# Substitutions in a minibinder against a hemerythrin domain-containing protein

The target is a hemerythrin domain-containing protein from Actinomycetes.

Target sequence: MTMADSRDMVGAHDMFRLHFGALPGLVRGVAPGDTERAAIVSEHAQLLTVLIDGHHGAEDDHVWPKLHARCPDQVQTLVSTMEAQHTQIHGALEELAAGAQRWAASADQAERESLAAVAERLDAALIEHFALEEARVLTLIDAYLTDEEWKASVASSAVKLTPDQSVLAVGMLIDRADESMREILREGAPPEFWEEARPAALRAYRSYAERVYR

Starting binder: MKKEELFERLRKNPKYNIFKFAAVVAYLVETGFEGDISEEEFEEIKKKFDNGTVKELIEIVKEVVKRKR

Structure prediction before any mutation:
């Protein structure tokens, strides 16, 4: 019986920090009335929403219940804090999705500024949440979840992605990964992934990123 | 079945692995594959998806694509 190795969560968080951190500037960079550009940035915001919802949903379903059942009483407040932060973040993600949809319709300046403000608030909340989770929760996952349970949680996070979203998620994860994180991902991926699939996932992501970040 | 049905079945597979899934999707989309995949061919792909390496999985997917030429 092998316990969880949750180091790969940091890779997912790095990806989210990069893209959510860039989102307010992407939104503000769209000229009023430029509906073609607003649609592209709105599509990106929606992809990020799907990805983070999958990430948090997996934790809500697979991680928090087990930590509540298995961890000492002194940890219970920390787990409840994680849950409360997820609720706050989910609310902000709903605002982001709704604002992106309204803004994409006409690229209206007032909608642009409202959306950018939501994106800033969401980014700040995610930074705080990821920092606390990485500082205090990863060790609990490794101590109280089995490797099988952790892998089930990770798999659950991806099940709701479309085929295209799945390729982009892998590409985004690999593109953001530094050498240390790539070593961790290599250990967790099938041995031939880097030769056989990585180039295609990176090509798909890079094409997507050229649309979004240009 | 078309590749979209293949993707749906693989997404629901208890042995789901996103790296394997992304590899299959990326290959079939990049090649523009629009052929029909038989139930027998699905079982060949599923066997490698469940128990094979990414290399073995992509090899069988490539072979299935070649059969349609």
């Amino acid at each position: 019986m092998t316990m969880a190795d949750s180091r790969d969560m940091v890779g997912a968080h790095d990806m989210f920090r990069l893209h959510f951190g860039a989102l307010p500037g992407l939104v503000r960079g769209v000229a009023p009335g430029d509906t073609e550009r607003a649609a592209i940035v709105s599509e990106h915001a929606q992809l990020l929403t799907v990805l983070i919802d999958g990430h948090h949903g997996a934790e809500d379903d697979h991680v928090w219940p087990k930590l509540h059942a298995r961890c000492p009483d002194q940890v219970q407040t920390l787990v409840s804090t994680m849950e409360a932060q997820h609720t706050q973040i989910h609310g902000a993600l709903e605002e982001l999705a709704a604002g992106a949809q309204r803004w994409a319709a006409s690229a209206d300046q007032a909608e642009r500024e409202s959306l950018a403000a939501v994106a800033e608030r969401l980014d700040a909340a995610l930074i705080e949440h990821f920092a606390l989770e990485e500082a205090r929760v990863l060790t609990l996952i490794d101590a109280y979840l089995t490797d099988e349970e952790w892998k089930a949680s990770v798999a659950s996070s991806a099940v709701k992605l479309t085929p295209d979203q799945s390729v982009l998620a892998v590409g985004m994860l690999i593109d953001r990964a530094d050498e240390s994180m790539r070593e961790i991902l290599r250990e967790g991926a099938p041995p031939e992934f880097w030769e056989e699939a990585r180039p295609a996932a990176l090509r798909a992501y890079r094409s997507y990123a050229e649309r979004v970040y240009r | 079945m078309k590749k979209e049905e293949l993707f749906e079945r693989l997404r629901k597979n208890p042995k789901y692995n996103i790296f394997k899934f992304a590899a299959v999707v990326a290959y079939l989309v990049e090649t523009g594959f629009e052929g029909d995949i038989s139930e027998e061919e699905f079982e060949e792909i599923k066997k490698k998806f469940d128990n094979g390496t990414v290399k073995e999985l992509i090899e069988i997917v490539k072979e299935v694509v070649k059969r349609k030429r």

All structures and binding effects here are model predictions, and experiments might show otherwise.

## V25I

Binder V25, in helix 2, rests against target P163 and V167. Is binding increased, decreased or unchanged by V25I?

Prediction: Greatly decreased. No reliable pose emerges, which suggests that this spot lacks room for an extra methyl group.

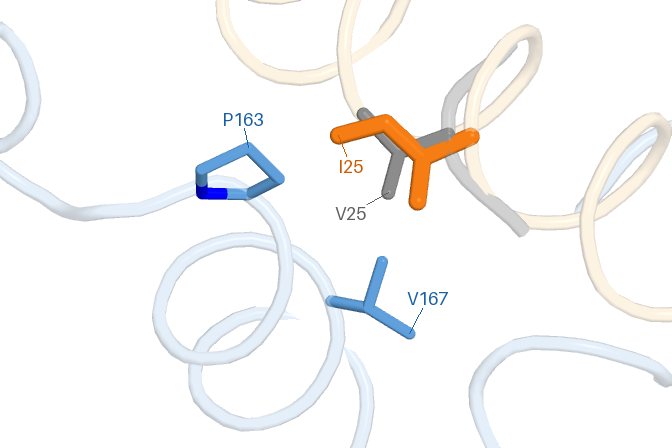
V25I beside target P163 and V167, with the old side chain gray, the new one orange and target residues blue. These views use one predicted model apiece and draw its polar contacts as dashes; only those that persist from model to model count as bonds in the text.

## K55H

Binder K55, in helix 4, lies against target E192 and E196. Is the K55H variant a better binder than the start?

Prediction: Yes, far better, and it becomes the working design. Histidine keeps both contacts and hydrogen-bonds to E196. Binder T53 and V54 also engage target P191, V54 through a backbone hydrogen bond, so the whole segment may sit more snugly.

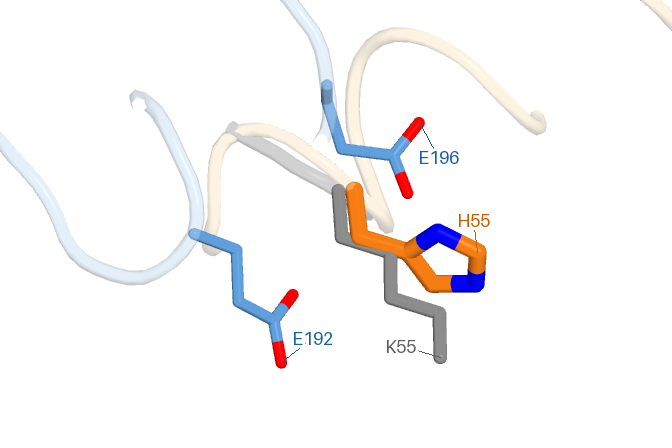
K55H beside target E192 and E196.

## T53F, V54I and H55F

Binder loop residue T53 hydrogen-bonds to target E192, V54 to the P191 backbone, and H55 to E196. Weaker or stronger: the binder with T53F, V54I and H55F?

Prediction: Much weaker. Those bonds vanish, although I54 makes a backbone hydrogen bond with target E192. Bulky nonpolar groups probably suit this acidic patch poorly.

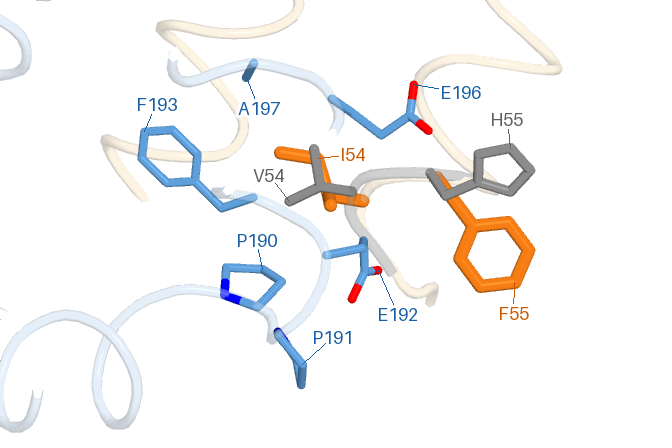
V54I and H55F near target P191, E192, F193 and E196.

## F7Y

Binder F7, in helix 1, touches target P163. Should F7Y go into the affinity-maturation round?

Prediction: No; alone, it seems to undermine binding severely. Tyrosine still touches P163, while binder R11 loses its hydrogen bond to target V159. The contacts hardly explain so large a drop.

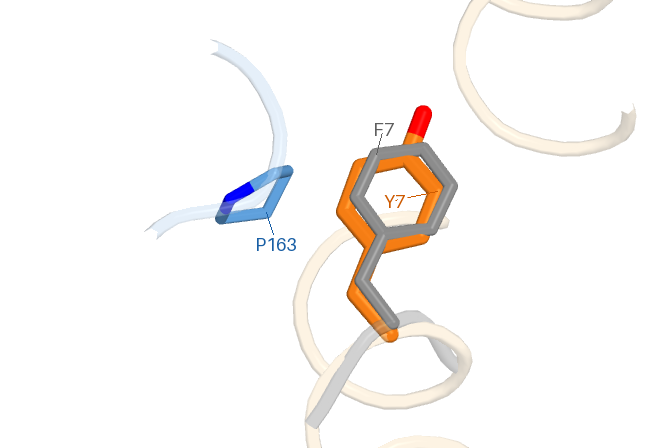
F7Y beside target P163.

## F19L, K20V and V54A

In helix 2, binder F19 contacts target V170, A189, P190 and F193. Binder K20 meets P190, and V54 lies along target P190–F193 and E196. How do F19L, K20V and V54A affect affinity?

Prediction: Affinity decreases sharply. L19 and V20 lose P190, and A54 loses the backbone bond to P191. The smaller side chains likely leave this target loop poorly supported.

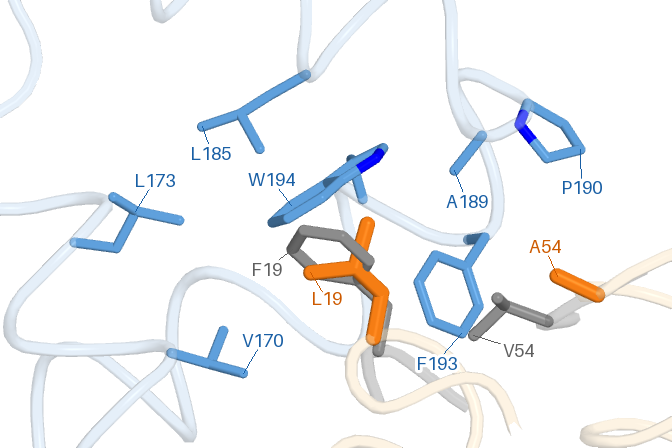
F19L and V54A near target V170, A189, P190 and F193.

## R11K, V29E and H55K

Binder R11, in helix 1, hydrogen-bonds to the target's V159 backbone, and H55 to E196; V29, in helix 2, has no lasting contact. Is binding increased, decreased or unchanged by R11K, V29E and H55K?

Prediction: Increased, making this the working design. K11 bonds to the target's L161 backbone instead. Yet K55 gives up the E196 hydrogen bond and E29 approaches the similarly charged target D164, so the contacts leave the gain unexplained.

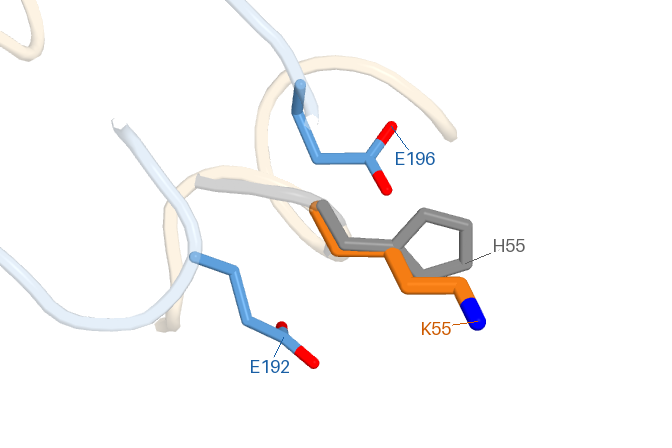
H55K beside target E192 and E196.

## I18V, F19D and A23D

In helix 2, binder I18 contacts target A158, S166 and V170, F19 reaches V170 and F193, and A23 grazes A197. Does the variant with I18V, F19D and A23D bind better than the working design?

Prediction: No, it is a far poorer binder, with no dependable pose. Burying aspartate in the nonpolar pocket around binder position 19 is a plausible cause, though not isolated here.

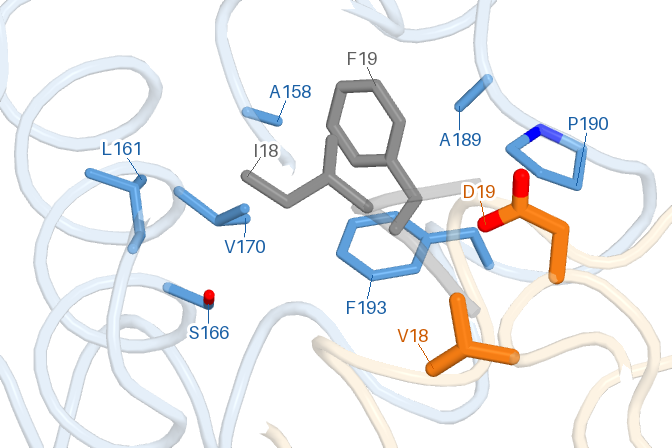
F19D and I18V laid onto the earlier design's pose, near target A158, V170 and F193.

## F7Y, F19Y and I58L

Binder F7 touches target P163, and F19 sits among V170, A189, P190 and F193; binder I58, in helix 4, makes no consistent contact. Weaker or stronger with F7Y, F19Y and I58L?

Prediction: Stronger, and all three enter the working design. The tyrosines keep the old contacts, L58 reaches target E196, and binder Y16 gains target V159. Since F7Y hurt alone, its partners or the changed background may offset it.

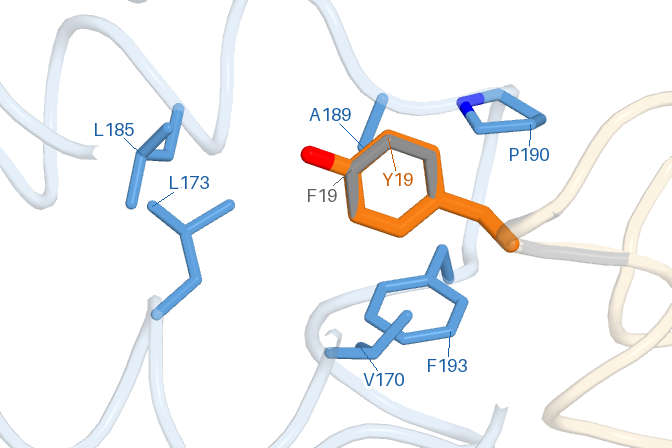
F19Y among target V170, A189, P190 and F193.

## I18R, K55I and L58Q

Binder I18 rests on target A158, S166 and V170, while binder K55 and L58 share target E196. Should I18R, K55I and L58Q go into affinity maturation?

Prediction: No; they seem to undermine binding badly. The binder cannot be placed reliably. Arginine may be too long and charged for its largely nonpolar site, and K55I removes a positive charge beside the target's glutamates.

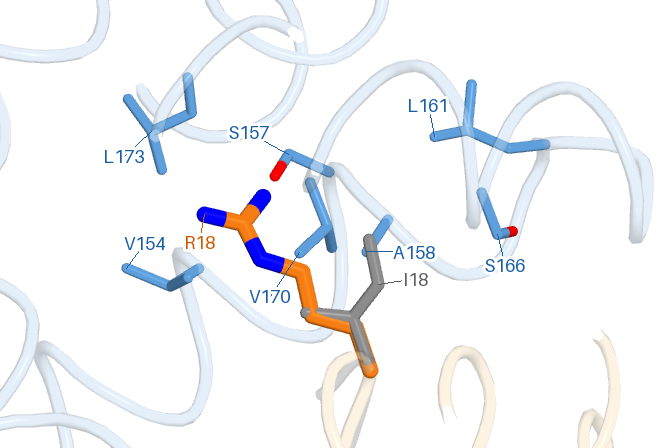
I18R laid onto the earlier design's pose, near target A158, S166 and V170.

## K11R, A22V and V54L

Binder K11 bonds to the target backbone at V159 and L161. Binder A22, in helix 2, meets target V167 and V170, and V54 meets E192 and F193. What do K11R, A22V and V54L do to affinity?

Prediction: Affinity decreases. V22 and L54 add contacts, but R11 loses L161 and binder Y16 leaves target A158 and V159. Added bulk may push neighboring residues away.

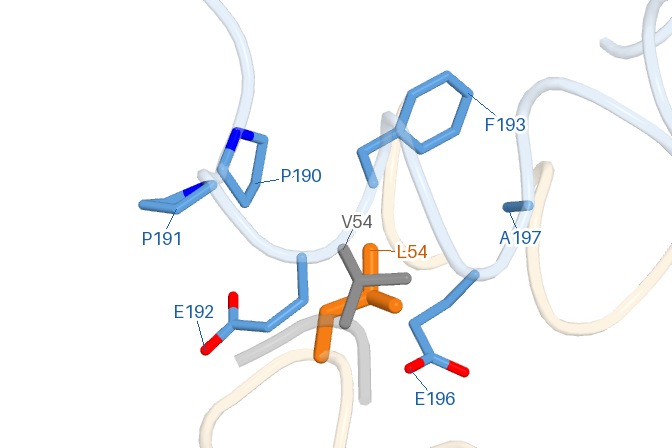
V54L beside target E192, F193 and E196.

## Y16L, F21W and K55L

Binder loop residue Y16 covers target A158 and V159; F21, in helix 2, covers P163 and S166; K55 meets E192 and E196. Is binding increased, decreased or unchanged by Y16L, F21W and K55L?

Prediction: Greatly decreased, with no trustworthy pose. Tryptophan might crowd target P163, but losing the tyrosine ring or lysine's charge could matter as much.

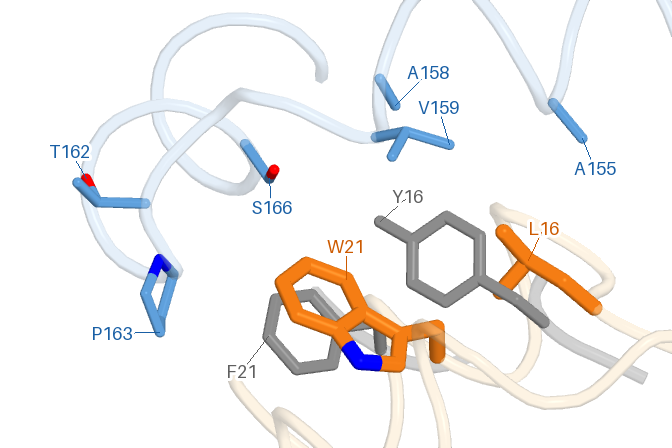
F21W and Y16L near target A158, V159, P163 and S166.

## K55L

Binder K55 lies against target E192 and E196. Does K55L alone give a better binder than the working design?

Prediction: No, a much poorer one. Leucine touches both glutamates, but binder V54 loses E192 and K11 packs less against target V159. This acidic site apparently needs the charge or hydrogen bonding that lysine or histidine offers.

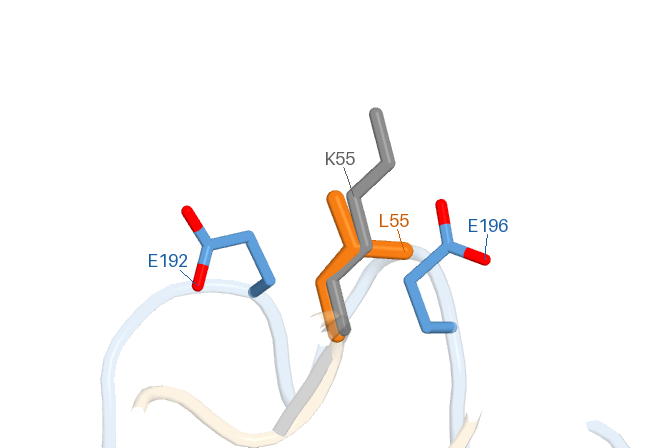
K55L beside target E192 and E196.

## K11E, Y19F and A22I

Binder K11 bonds to target V159 and L161, while binder Y19 and A22 share target V170. Weaker or stronger with K11E, Y19F and A22I?

Prediction: Much weaker. Glutamate cannot donate lysine's hydrogen bonds and only brushes L161. F19 loses V170, and I22 trades target V167 for S166 and F193, perhaps because its bulk shifts helix 2.

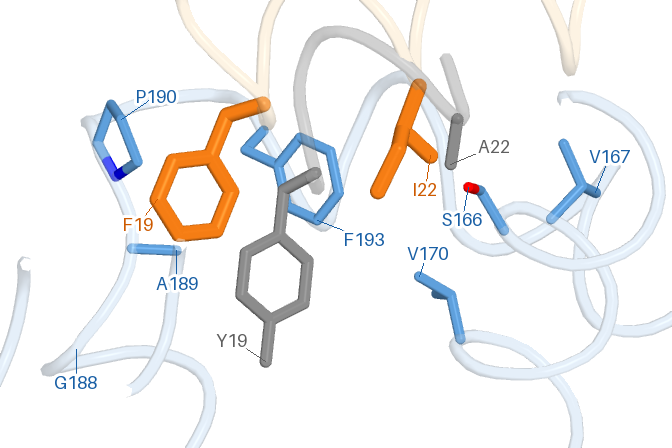
Y19F and A22I near target S166, V167, V170 and F193.

## Y7W, I18K and T53I

Binder Y7 touches target P163, I18 contacts A158, S166 and V170, and T53 hydrogen-bonds to E192. Do Y7W, I18K and T53I belong in affinity maturation?

Prediction: No; they seem to weaken binding greatly, and the pose is uncertain. Like I18R, I18K brings charge to a mostly nonpolar site, a possible cause alongside the loss of threonine's hydroxyl.

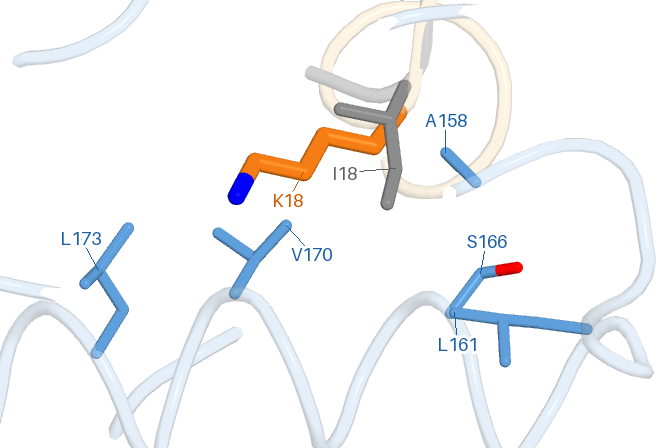
I18K laid onto the earlier design's pose, near target A158, S166 and V170.

## F21M, E29Y and T53K

Binder F21 covers target P163 and S166, E29 sits near D164, and T53 bonds to E192. How does affinity respond to F21M, E29Y and T53K?

Prediction: Affinity decreases. M21 loses S166, and K53 touches E192 without the hydrogen bond. These losses may outweigh any relief from removing the negative charge near target D164.

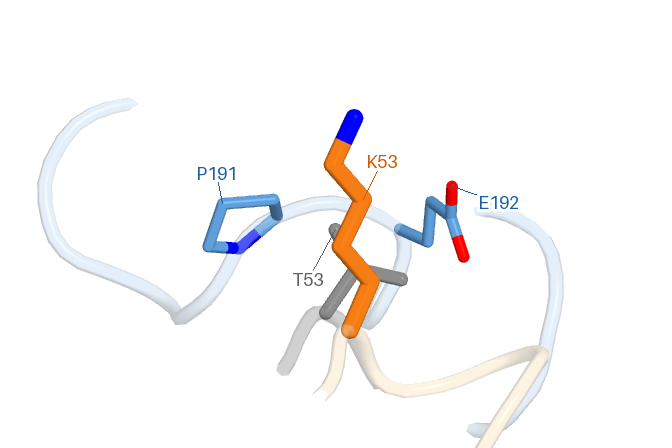
T53K beside target P191 and E192.

## K20R, E29R and L58G

Binder K20 touches target P190, E29 lies near D164, and L58 meets E196. Is binding increased, decreased or unchanged by K20R, E29R and L58G?

Prediction: Greatly decreased. R20 keeps P190 and R29 forms a salt bridge with D164, but G58 loses E196 and binder V54 loses its backbone bond to target P191. Flexible glycine may loosen helix 4.

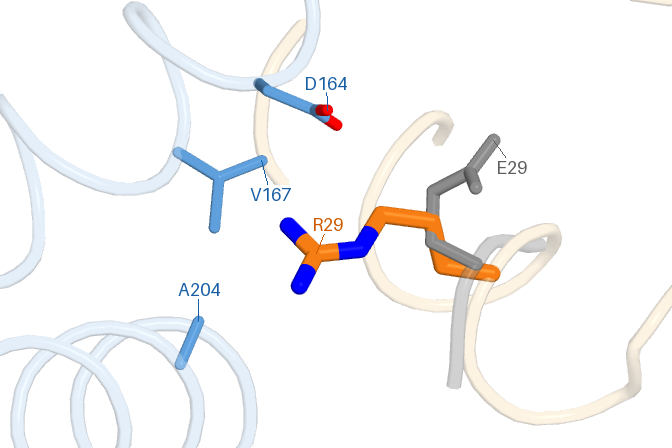
E29R near target D164, V167 and A204.

## K11R, Y19W and V54A

Binder K11 bonds to target V159 and L161, Y19 sits between V170 and F193, and V54 touches E192 and F193. Do K11R, Y19W and V54A give a better binder than the working design?

Prediction: No, a far poorer one. W19 adds target I174 and W194, but R11 loses L161 and A54 loses E192. The larger ring may fit awkwardly or simply fail to repay those losses.

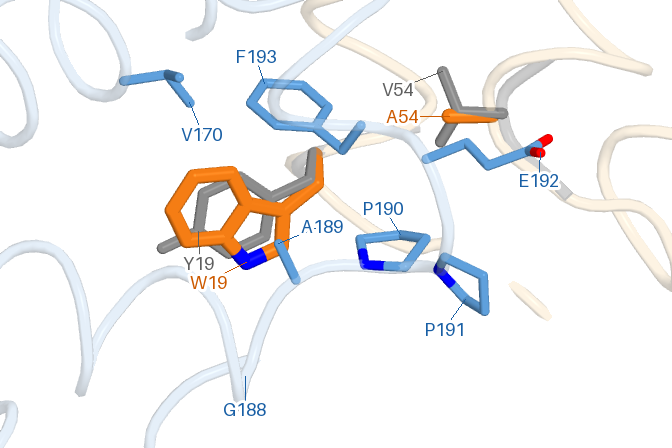
Y19W and V54A near target V170, P190, E192 and F193.

## What this target wants from a binder

The best design carries F7Y, R11K, F19Y, V29E and I58L, and is predicted to bind far better than the start, with a confidently modelled interface.

Final sequence: MKKEELYERLKKNPKYNIYKFAAVVAYLEETGFEGDISEEEFEEIKKKFDNGTVKELLEIVKEVVKRKR

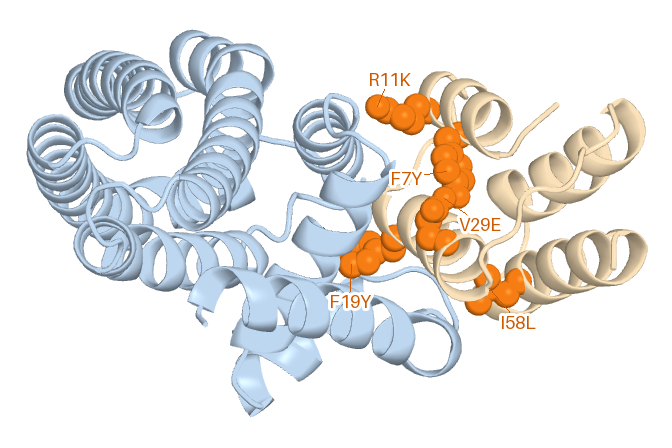
The final complex, with the target pale blue, the binder pale orange and side chains that differ from the start as orange spheres.

The predictions favor a closely fitted nonpolar face on binder helix 2: isoleucine at 18, single aromatic rings at 19 and 21, alanine at 22 and valine at 25. Together these cover target P163, V167, V170 and F193.

Around that core, they favor binder K11 bonding to the target backbone, Y16 on target A158 and V159, and T53 and V54 holding the target's P191–E192 loop. Binder position 55 suits lysine or histidine, with leucine at 58 nearby. Binder E30 pairs with target R203, though no variant tests it.

The predictions disfavor charge at binder positions 18 and 19, extra bulk at 22 and 25, nonpolar residues at 55 and glycine at 58. Among these warnings, only V25I and K55L are tested alone; the rest are inferred from combined substitutions.